# Mutating a nanobody against RemB

The starting design is a 124-residue nanobody that sits against the strands of RemB, an extracellular matrix regulator from Bacillaceae.

Target sequence: MLLIYIGEDLVIQGKDIVAILDKHVFLSSTDNQTSLSLSKGVDMENIKSVVVTPHTIYYSPFASQTLKKRLYTFMK

Starting nanobody: QVQLQESGGGLVQAGGSLRLSCAASGRTSSANIMGWFRQAPGKEREFVAAVTMRRGSTYYADSVKGRFTISRDNAKNTVFLQMNSLKPEDTAVYYCAGDNPRYGVFFEGGIGYWGKGTQVTVSS

Modelled complex:
């Protein structure tokens, strides 16, 4: 089992990650802008990436390249 | 250098309970994730349980869900593993581990911090 720390005391299993998006790519959609604005406890200026899973999305202060490197370096 | 020291291992009958402790010395306050792995003779090391050090979110291997509980002591950077309803297949060396925050991953082959292990033996 690979656990990935995505910041803000959030941890995700690597096998559950569908996509890792840069914040600006994610926010190119108005629907995604609305979803982020409704998220509790999320500091909009601190977010650099979005982690997509089958059940929900997570916001991360780490750059998408940082999270992709963690996933791809250690995923079997 | 960080050192992790496990305690609480031993011999117990099937259906019994043990509580493992992991005490940290050195600079372990930087770890984001701590937890437990185990290795039985002739098997690969496997994940058992993890806890996040700020909010205390917990993660378990399917084989131990409902029987094992991981917890932490907020004041001491200490983690515990309460093992109930023990089975012979739980027999292993149990390792405490913590992530290296630079790498941000926690897994059986991780380059974080590792204890020396404590033996747990469950007799039938």

Numbering runs sequentially along each chain, following no antibody scheme. In the binder's CDR3 loop, Gly104 and Phe106 form backbone-to-backbone hydrogen bonds with the target's Tyr5 and Leu3, while binder Val105 and Phe107 cover target Leu2 and the helix residue Phe74. CDR1 meets the target's Tyr5 and Val11, and CDR2 its Asp9 and Val11.

All structures and outcomes here are computed, and none is confirmed by experiment. Each trial mutates the baseline, the best design so far.

## Serine in place of Arg54, leucine in place of Gly56, aspartate in place of Glu108

In CDR2, Arg54 hydrogen-bonds through its backbone to target Asp9, which Gly56 grazes. In CDR3, Glu108 bonds to the backbone of target Met1. Should we expect these mutations to boost binding?

No, expect a decline, so the baseline stays. Both hydrogen bonds disappear, which may explain the loss, though no single mutation can be blamed.

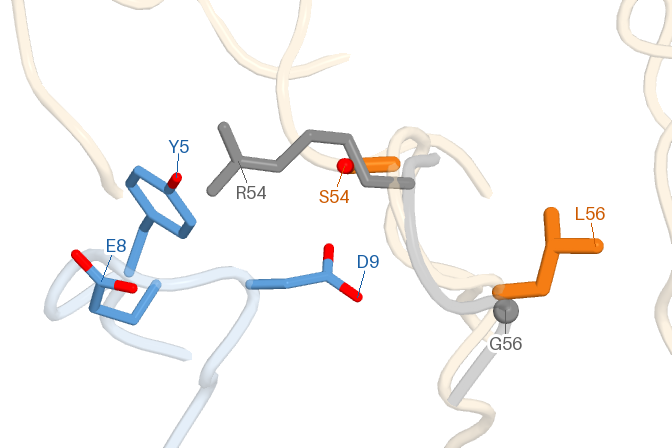
Serine in place of Arg54 and leucine in place of Gly56, with old side chains gray, new ones orange, and target Tyr5, Glu8 and Asp9 blue. In every panel, a dashed line is a polar contact in that particular model; only those that persist from model to model count as bonds in the text.

## Alanine in place of Gly110

Gly110, in CDR3, has no lasting contact with the target. Does binding go down with alanine here?

No, predicted binding goes up, and this becomes the baseline. Ala110 rests against target Phe74 and binder Val105 reaches target Ile4, although binder Glu108 loses its hydrogen bond. The added methyl group probably fills a small hydrophobic gap.

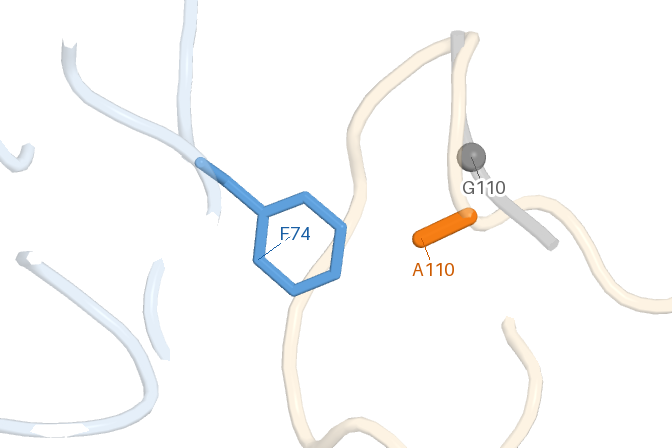
Alanine in place of Gly110, beside target Phe74.

## Leucine in place of Tyr103

In this baseline, CDR3's Tyr103 lies against target Phe74. Would the binder hold more firmly with leucine?

No, it is predicted to hold about as firmly, and the baseline stands. Leu103 only brushes target Arg70 and Phe74, suggesting that the tyrosine ring adds little.

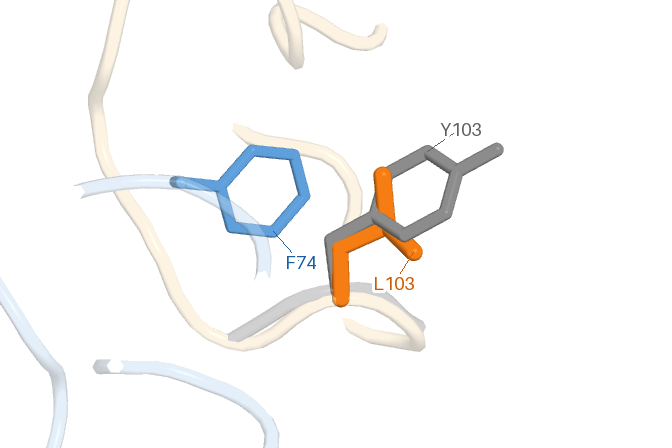
Leucine in place of Tyr103, near target Phe74.

## Tyrosine in place of Phe107

Phe107 covers target Leu2 and Phe74. Does tyrosine make this a weaker binder?

Not weaker, just equivalent in the prediction, so phenylalanine stays. Tyr107 keeps the same partners, and its hydroxyl apparently finds nothing useful to do.

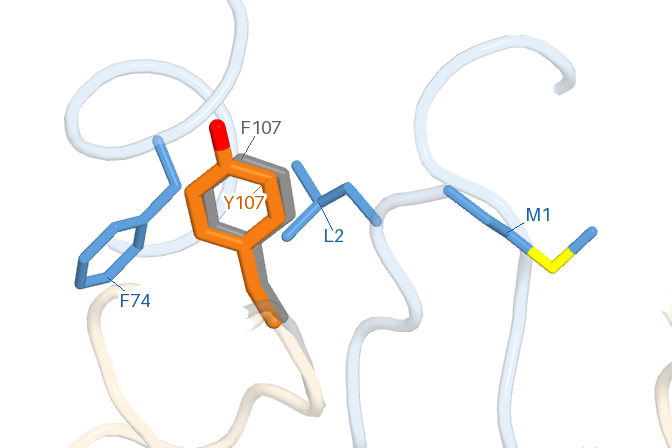
Tyrosine in place of Phe107, with target Met1, Leu2 and Phe74.

## Glutamate in place of Arg54, methionine in place of Tyr103, tryptophan in place of Phe107

Arg54 touches target Asp9, Tyr103 touches target Phe74, and Phe107 spans target Leu2 and Phe74. Is a boost likely from these mutations?

No, expect no change, and none is kept. Those contacts persist, and Trp107 also reaches target Met1. These positions seem tolerant, even of a negative charge near an aspartate, though opposing effects could cancel.

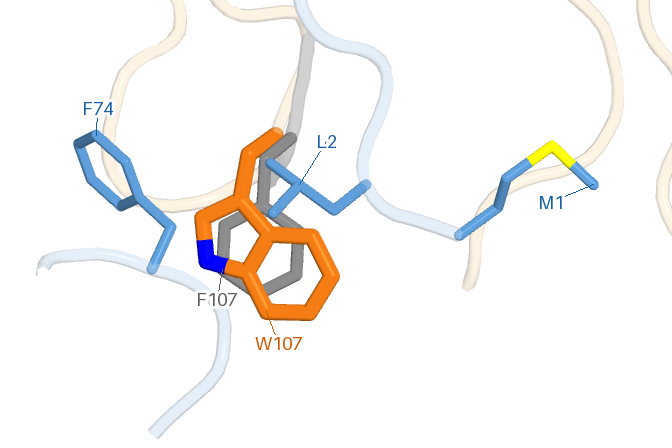
Tryptophan in place of Phe107, with target Met1, Leu2 and Phe74.

## Glutamate in place of Tyr59, isoleucine in place of Gly104, serine in place of Val105

CDR2's Tyr59 lies on target Leu3 and Val11, bonding to the latter's backbone. Gly104 pairs with target Tyr5, and Val105 nestles among target Leu2, Ile4, Arg70 and Phe74. Does binding fall after these mutations?

Yes, predicted binding falls steeply, and the baseline stays. The binder can no longer be placed reliably, so its contacts are unknown. Polar side chains on hydrophobic patches, or crowding at the paired strand, could be responsible.

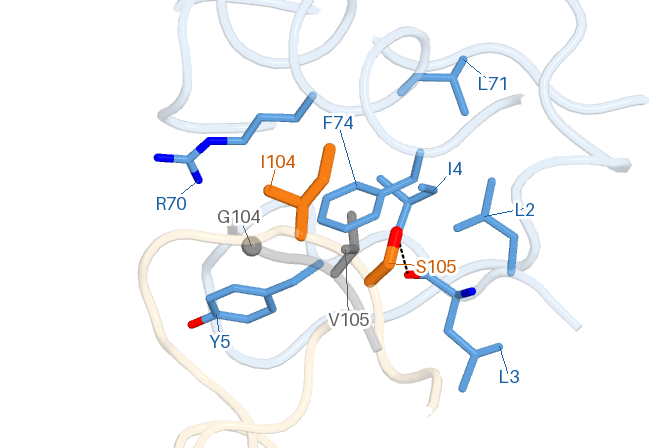
Isoleucine in place of Gly104 and serine in place of Val105, among target residues including Leu2, Ile4, Tyr5, Arg70 and Phe74.

## Tryptophan in place of Tyr59, leucine in place of Tyr103, serine in place of Gly109

Tyr59 meets target Leu3 and Val11, Tyr103 meets target Phe74, and CDR3's Gly109 has no regular partner. Would these mutations give a firmer hold?

Yes, a firmer hold is predicted, and all three enter the baseline. Trp59 keeps the packing without the hydrogen bond, Leu103 bonds through its backbone to target Arg70, and Ser109 skims target Phe74. Contacts shift around target Asp9, which gains a salt bridge with binder Arg54 and loses a hydrogen bond with binder Thr52. Since Leu103 alone is neutral, tryptophan's broader ring is a plausible but unproven contributor.

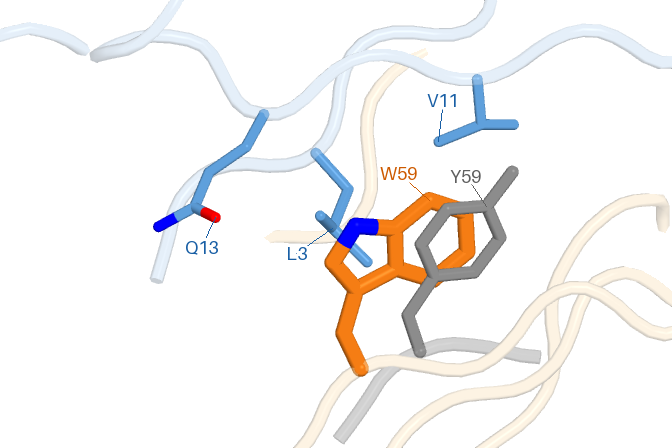
Tryptophan in place of Tyr59, with target Leu3, Val11 and Gln13.

## Tyrosine in place of Asn32

Asn32, in CDR1, leans on target Tyr5. Might tyrosine weaken the binder?

No, the two are computed to be equivalent, and the baseline is unchanged. Tyr32 touches the same residue, apparently gaining nothing from its ring.

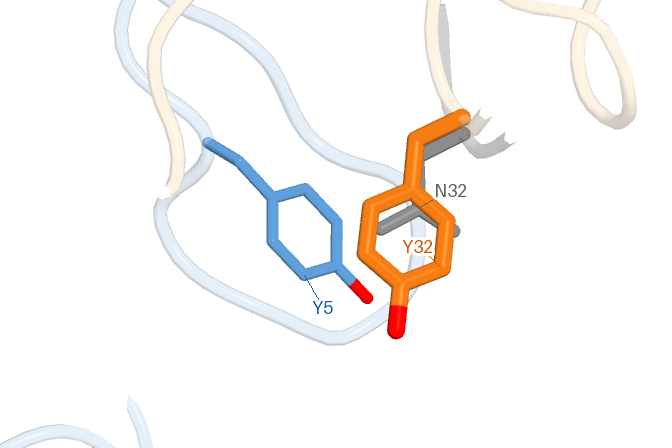
Tyrosine in place of Asn32, beside target Tyr5.

## Proline in place of Phe107

Phe107 now contacts target Met1, Leu2 and Phe74. Should we expect proline to boost binding?

No, expect a large decline, so phenylalanine stays. Pro107 retains target Leu2 and Phe74 but loses Met1, and binder Arg54 loses its salt bridge. Proline's rigid backbone may strain the loop beside the paired strand.

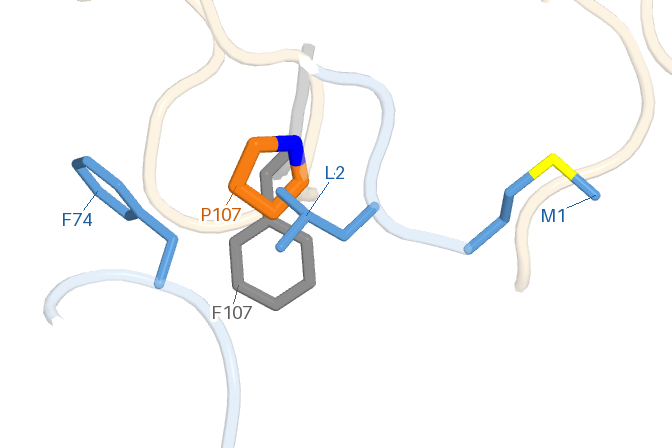
Proline in place of Phe107, with target Met1, Leu2 and Phe74.

## Isoleucine in place of Ala31, tyrosine in place of Asn32, valine in place of Phe107

CDR1's Ala31 makes no consistent contact, Asn32 touches target Tyr5, and Phe107 covers target Met1, Leu2 and Phe74. Does binding drop with these mutations?

No, predicted binding rises instead, and all three are carried forward. Ile31 finds no partner, Tyr32 stays on target Tyr5, and Val107 keeps only target Leu2 and Phe74. These contacts do not explain the gain. Valine does have the same partners as proline, which supports a backbone explanation for proline's decline.

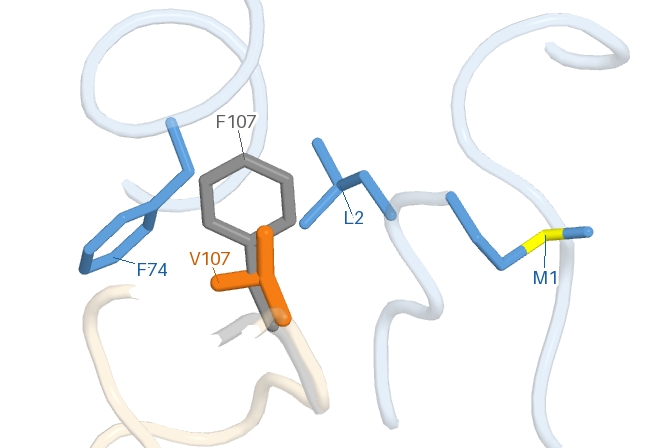
Valine in place of Phe107, with target Met1, Leu2 and Phe74.

## Valine in place of Ile111

Ile111, in CDR3, does not engage the target. Would valine tighten the hold?

No, the modelled hold is about the same, and isoleucine remains. Val111 also lacks a partner, so the interface probably does not depend on the missing carbon.

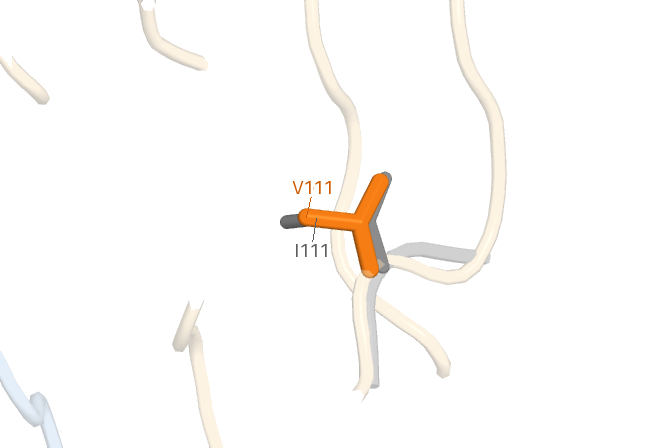
Valine in place of Ile111, with no target residue close enough to draw.

## Glutamine in place of Trp59, isoleucine in place of both Leu103 and Gly104

Trp59 covers target Leu3 and Val11, Leu103 now just grazes target Arg70, and Gly104 pairs with target Tyr5. Do these mutations make a weaker binder?

Yes, a much weaker one is predicted, and they are dropped. Gln59 leaves target Val11 and bonds to target Gln13. Ile103 engages target Arg70 and Phe74, while Ile104 keeps its backbone bond and presses on target Tyr5. However, binder Arg54 loses its salt bridge, and binder Arg55 its bonds to the backbone of target Glu8 and Asp9. Lost hydrophobic cover or added bulk at binder position 104 may displace CDR2.

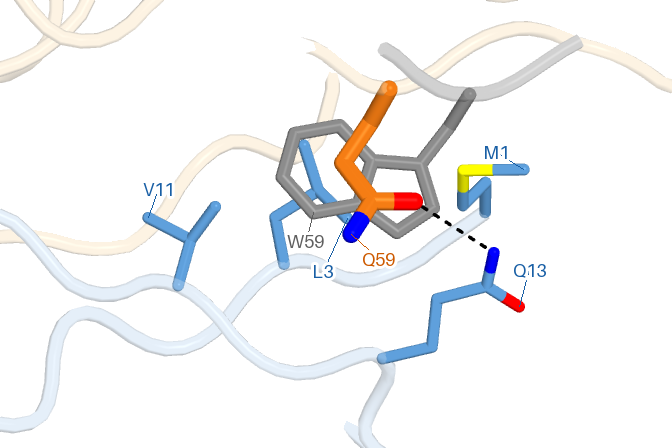
Glutamine in place of Trp59, with target Met1, Leu3, Val11 and Gln13.

## Tyrosine in place of Ala110

Ala110 sits against target Phe74. Is tyrosine likely to boost binding?

No, expect a steep decline, so alanine stays. Tyr110 still meets target Phe74, and binder Ile33 and Asp99 gain contacts with target Tyr5. The ring may be too large for the gap, forcing the binder to sit differently.

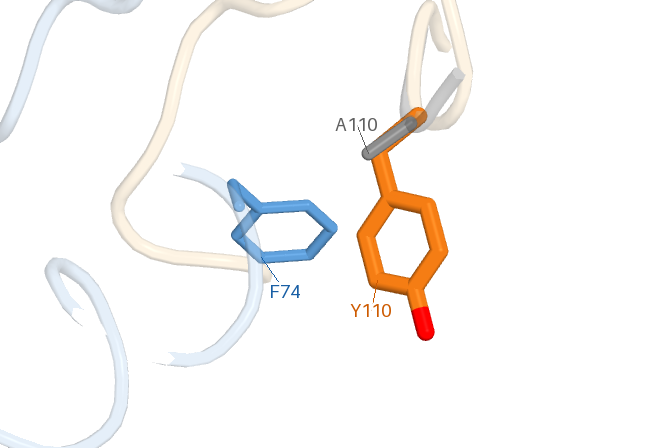
Tyrosine in place of Ala110, beside target Phe74.

## Lysine in place of Arg55, histidine in place of Gly104, isoleucine in place of Val105

CDR2's Arg55 bonds to the backbone of target Glu8 and Asp9 and lies against target Asp9 and Leu10. Gly104 pairs with target Tyr5, and Val105 touches target Leu2, Arg70 and Phe74. Does binding go down after these mutations?

Yes, predicted binding goes down, and the baseline stands. His104 adds packing on target Tyr5 and Ile105 on target Ile4, but Lys55 merely touches target Asp9. Losing arginine's branched hydrogen-bonding group, or glycine's compactness, may outweigh these additions.

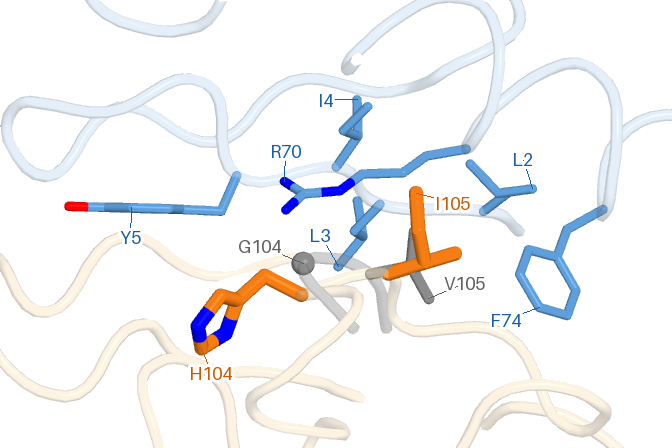
Isoleucine in place of Val105 and histidine in place of Gly104, with target Leu2, Leu3, Ile4, Tyr5, Arg70 and Phe74.

## Leucine in place of each of Trp59, Gly104 and Ala110

Trp59 rests on target Leu3 and Val11, Gly104 bonds to target Tyr5, and Ala110 meets target Phe74. Would three leucines hold more firmly?

No, far less firmly by prediction, and none is kept. No dependable arrangement of the complex emerges. Overfilling two small positions would fit the earlier trials, though removing tryptophan may also matter.

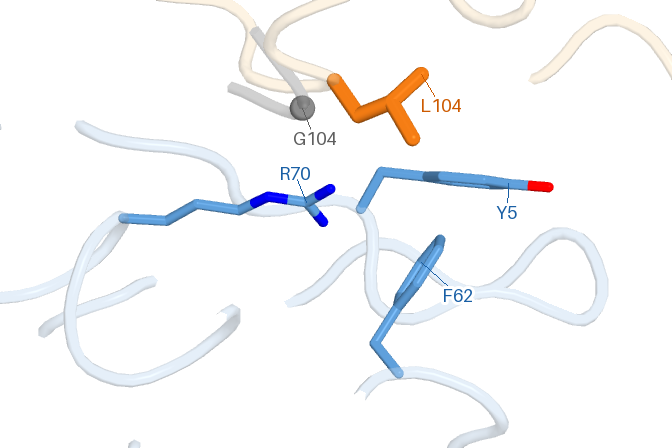
Leucine in place of Gly104, with target Tyr5, Phe62 and Arg70.

## Leucine in place of Tyr32

Tyr32 lies against target Tyr5. Does leucine make the binder weaker?

Not weaker, just comparable as modelled, so tyrosine stays. Leu32 keeps the contact, as asparagine does, suggesting an undemanding position.

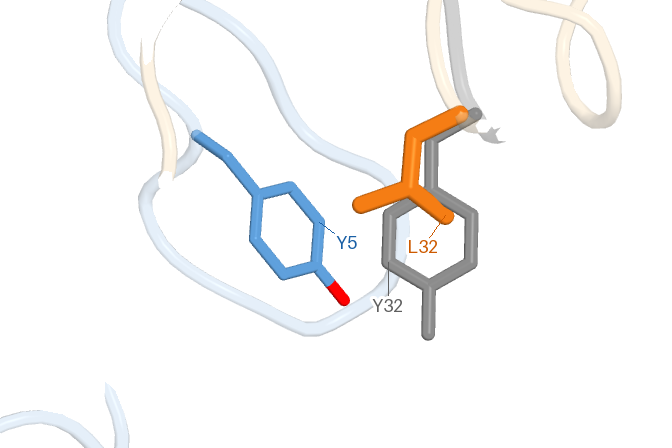
Leucine in place of Tyr32, beside target Tyr5.

## What RemB wants from a binder

The best design carries Ile31, Tyr32, Trp59, Leu103, Val107, Ser109 and Ala110. It is predicted to bind far better than the start, through a confidently modelled interface.

Final nanobody: QVQLQESGGGLVQAGGSLRLSCAASGRTSSIYIMGWFRQAPGKEREFVAAVTMRRGSTWYADSVKGRFTISRDNAKNTVFLQMNSLKPEDTAVYYCAGDNPRLGVFVESAIGYWGKGTQVTVSS

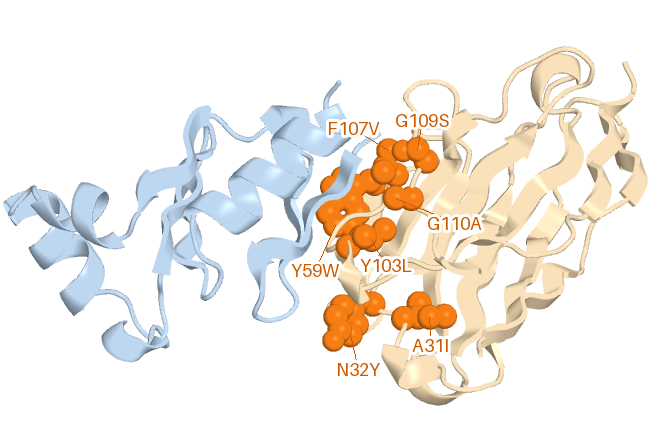
The final complex, with the target pale blue, the binder pale orange, and side chains that differ from the start as orange spheres.

The predictions favor a CDR3 that pairs its backbone with target Tyr5 and Leu3 through Gly104 and Phe106. They favor hydrophobic cover for target Leu2 and Phe74 from binder Val105 and position 107, which need not be aromatic, with a small alanine at 110. In CDR2, they favor an aromatic residue at 59 over target Leu3 and Val11, and arginines beside the target's acidic loop, although Arg54 appears replaceable. Binder positions 32, 103 and 111 allow some variety.

They disfavor proline at binder position 107 and bulk at 110. Every design that replaces Gly104 or removes the ring at 59 also fares worse, though always alongside other mutations. Extra contacts alone do not ensure better predicted binding: side chains apparently need to fit without disturbing the rest of the interface.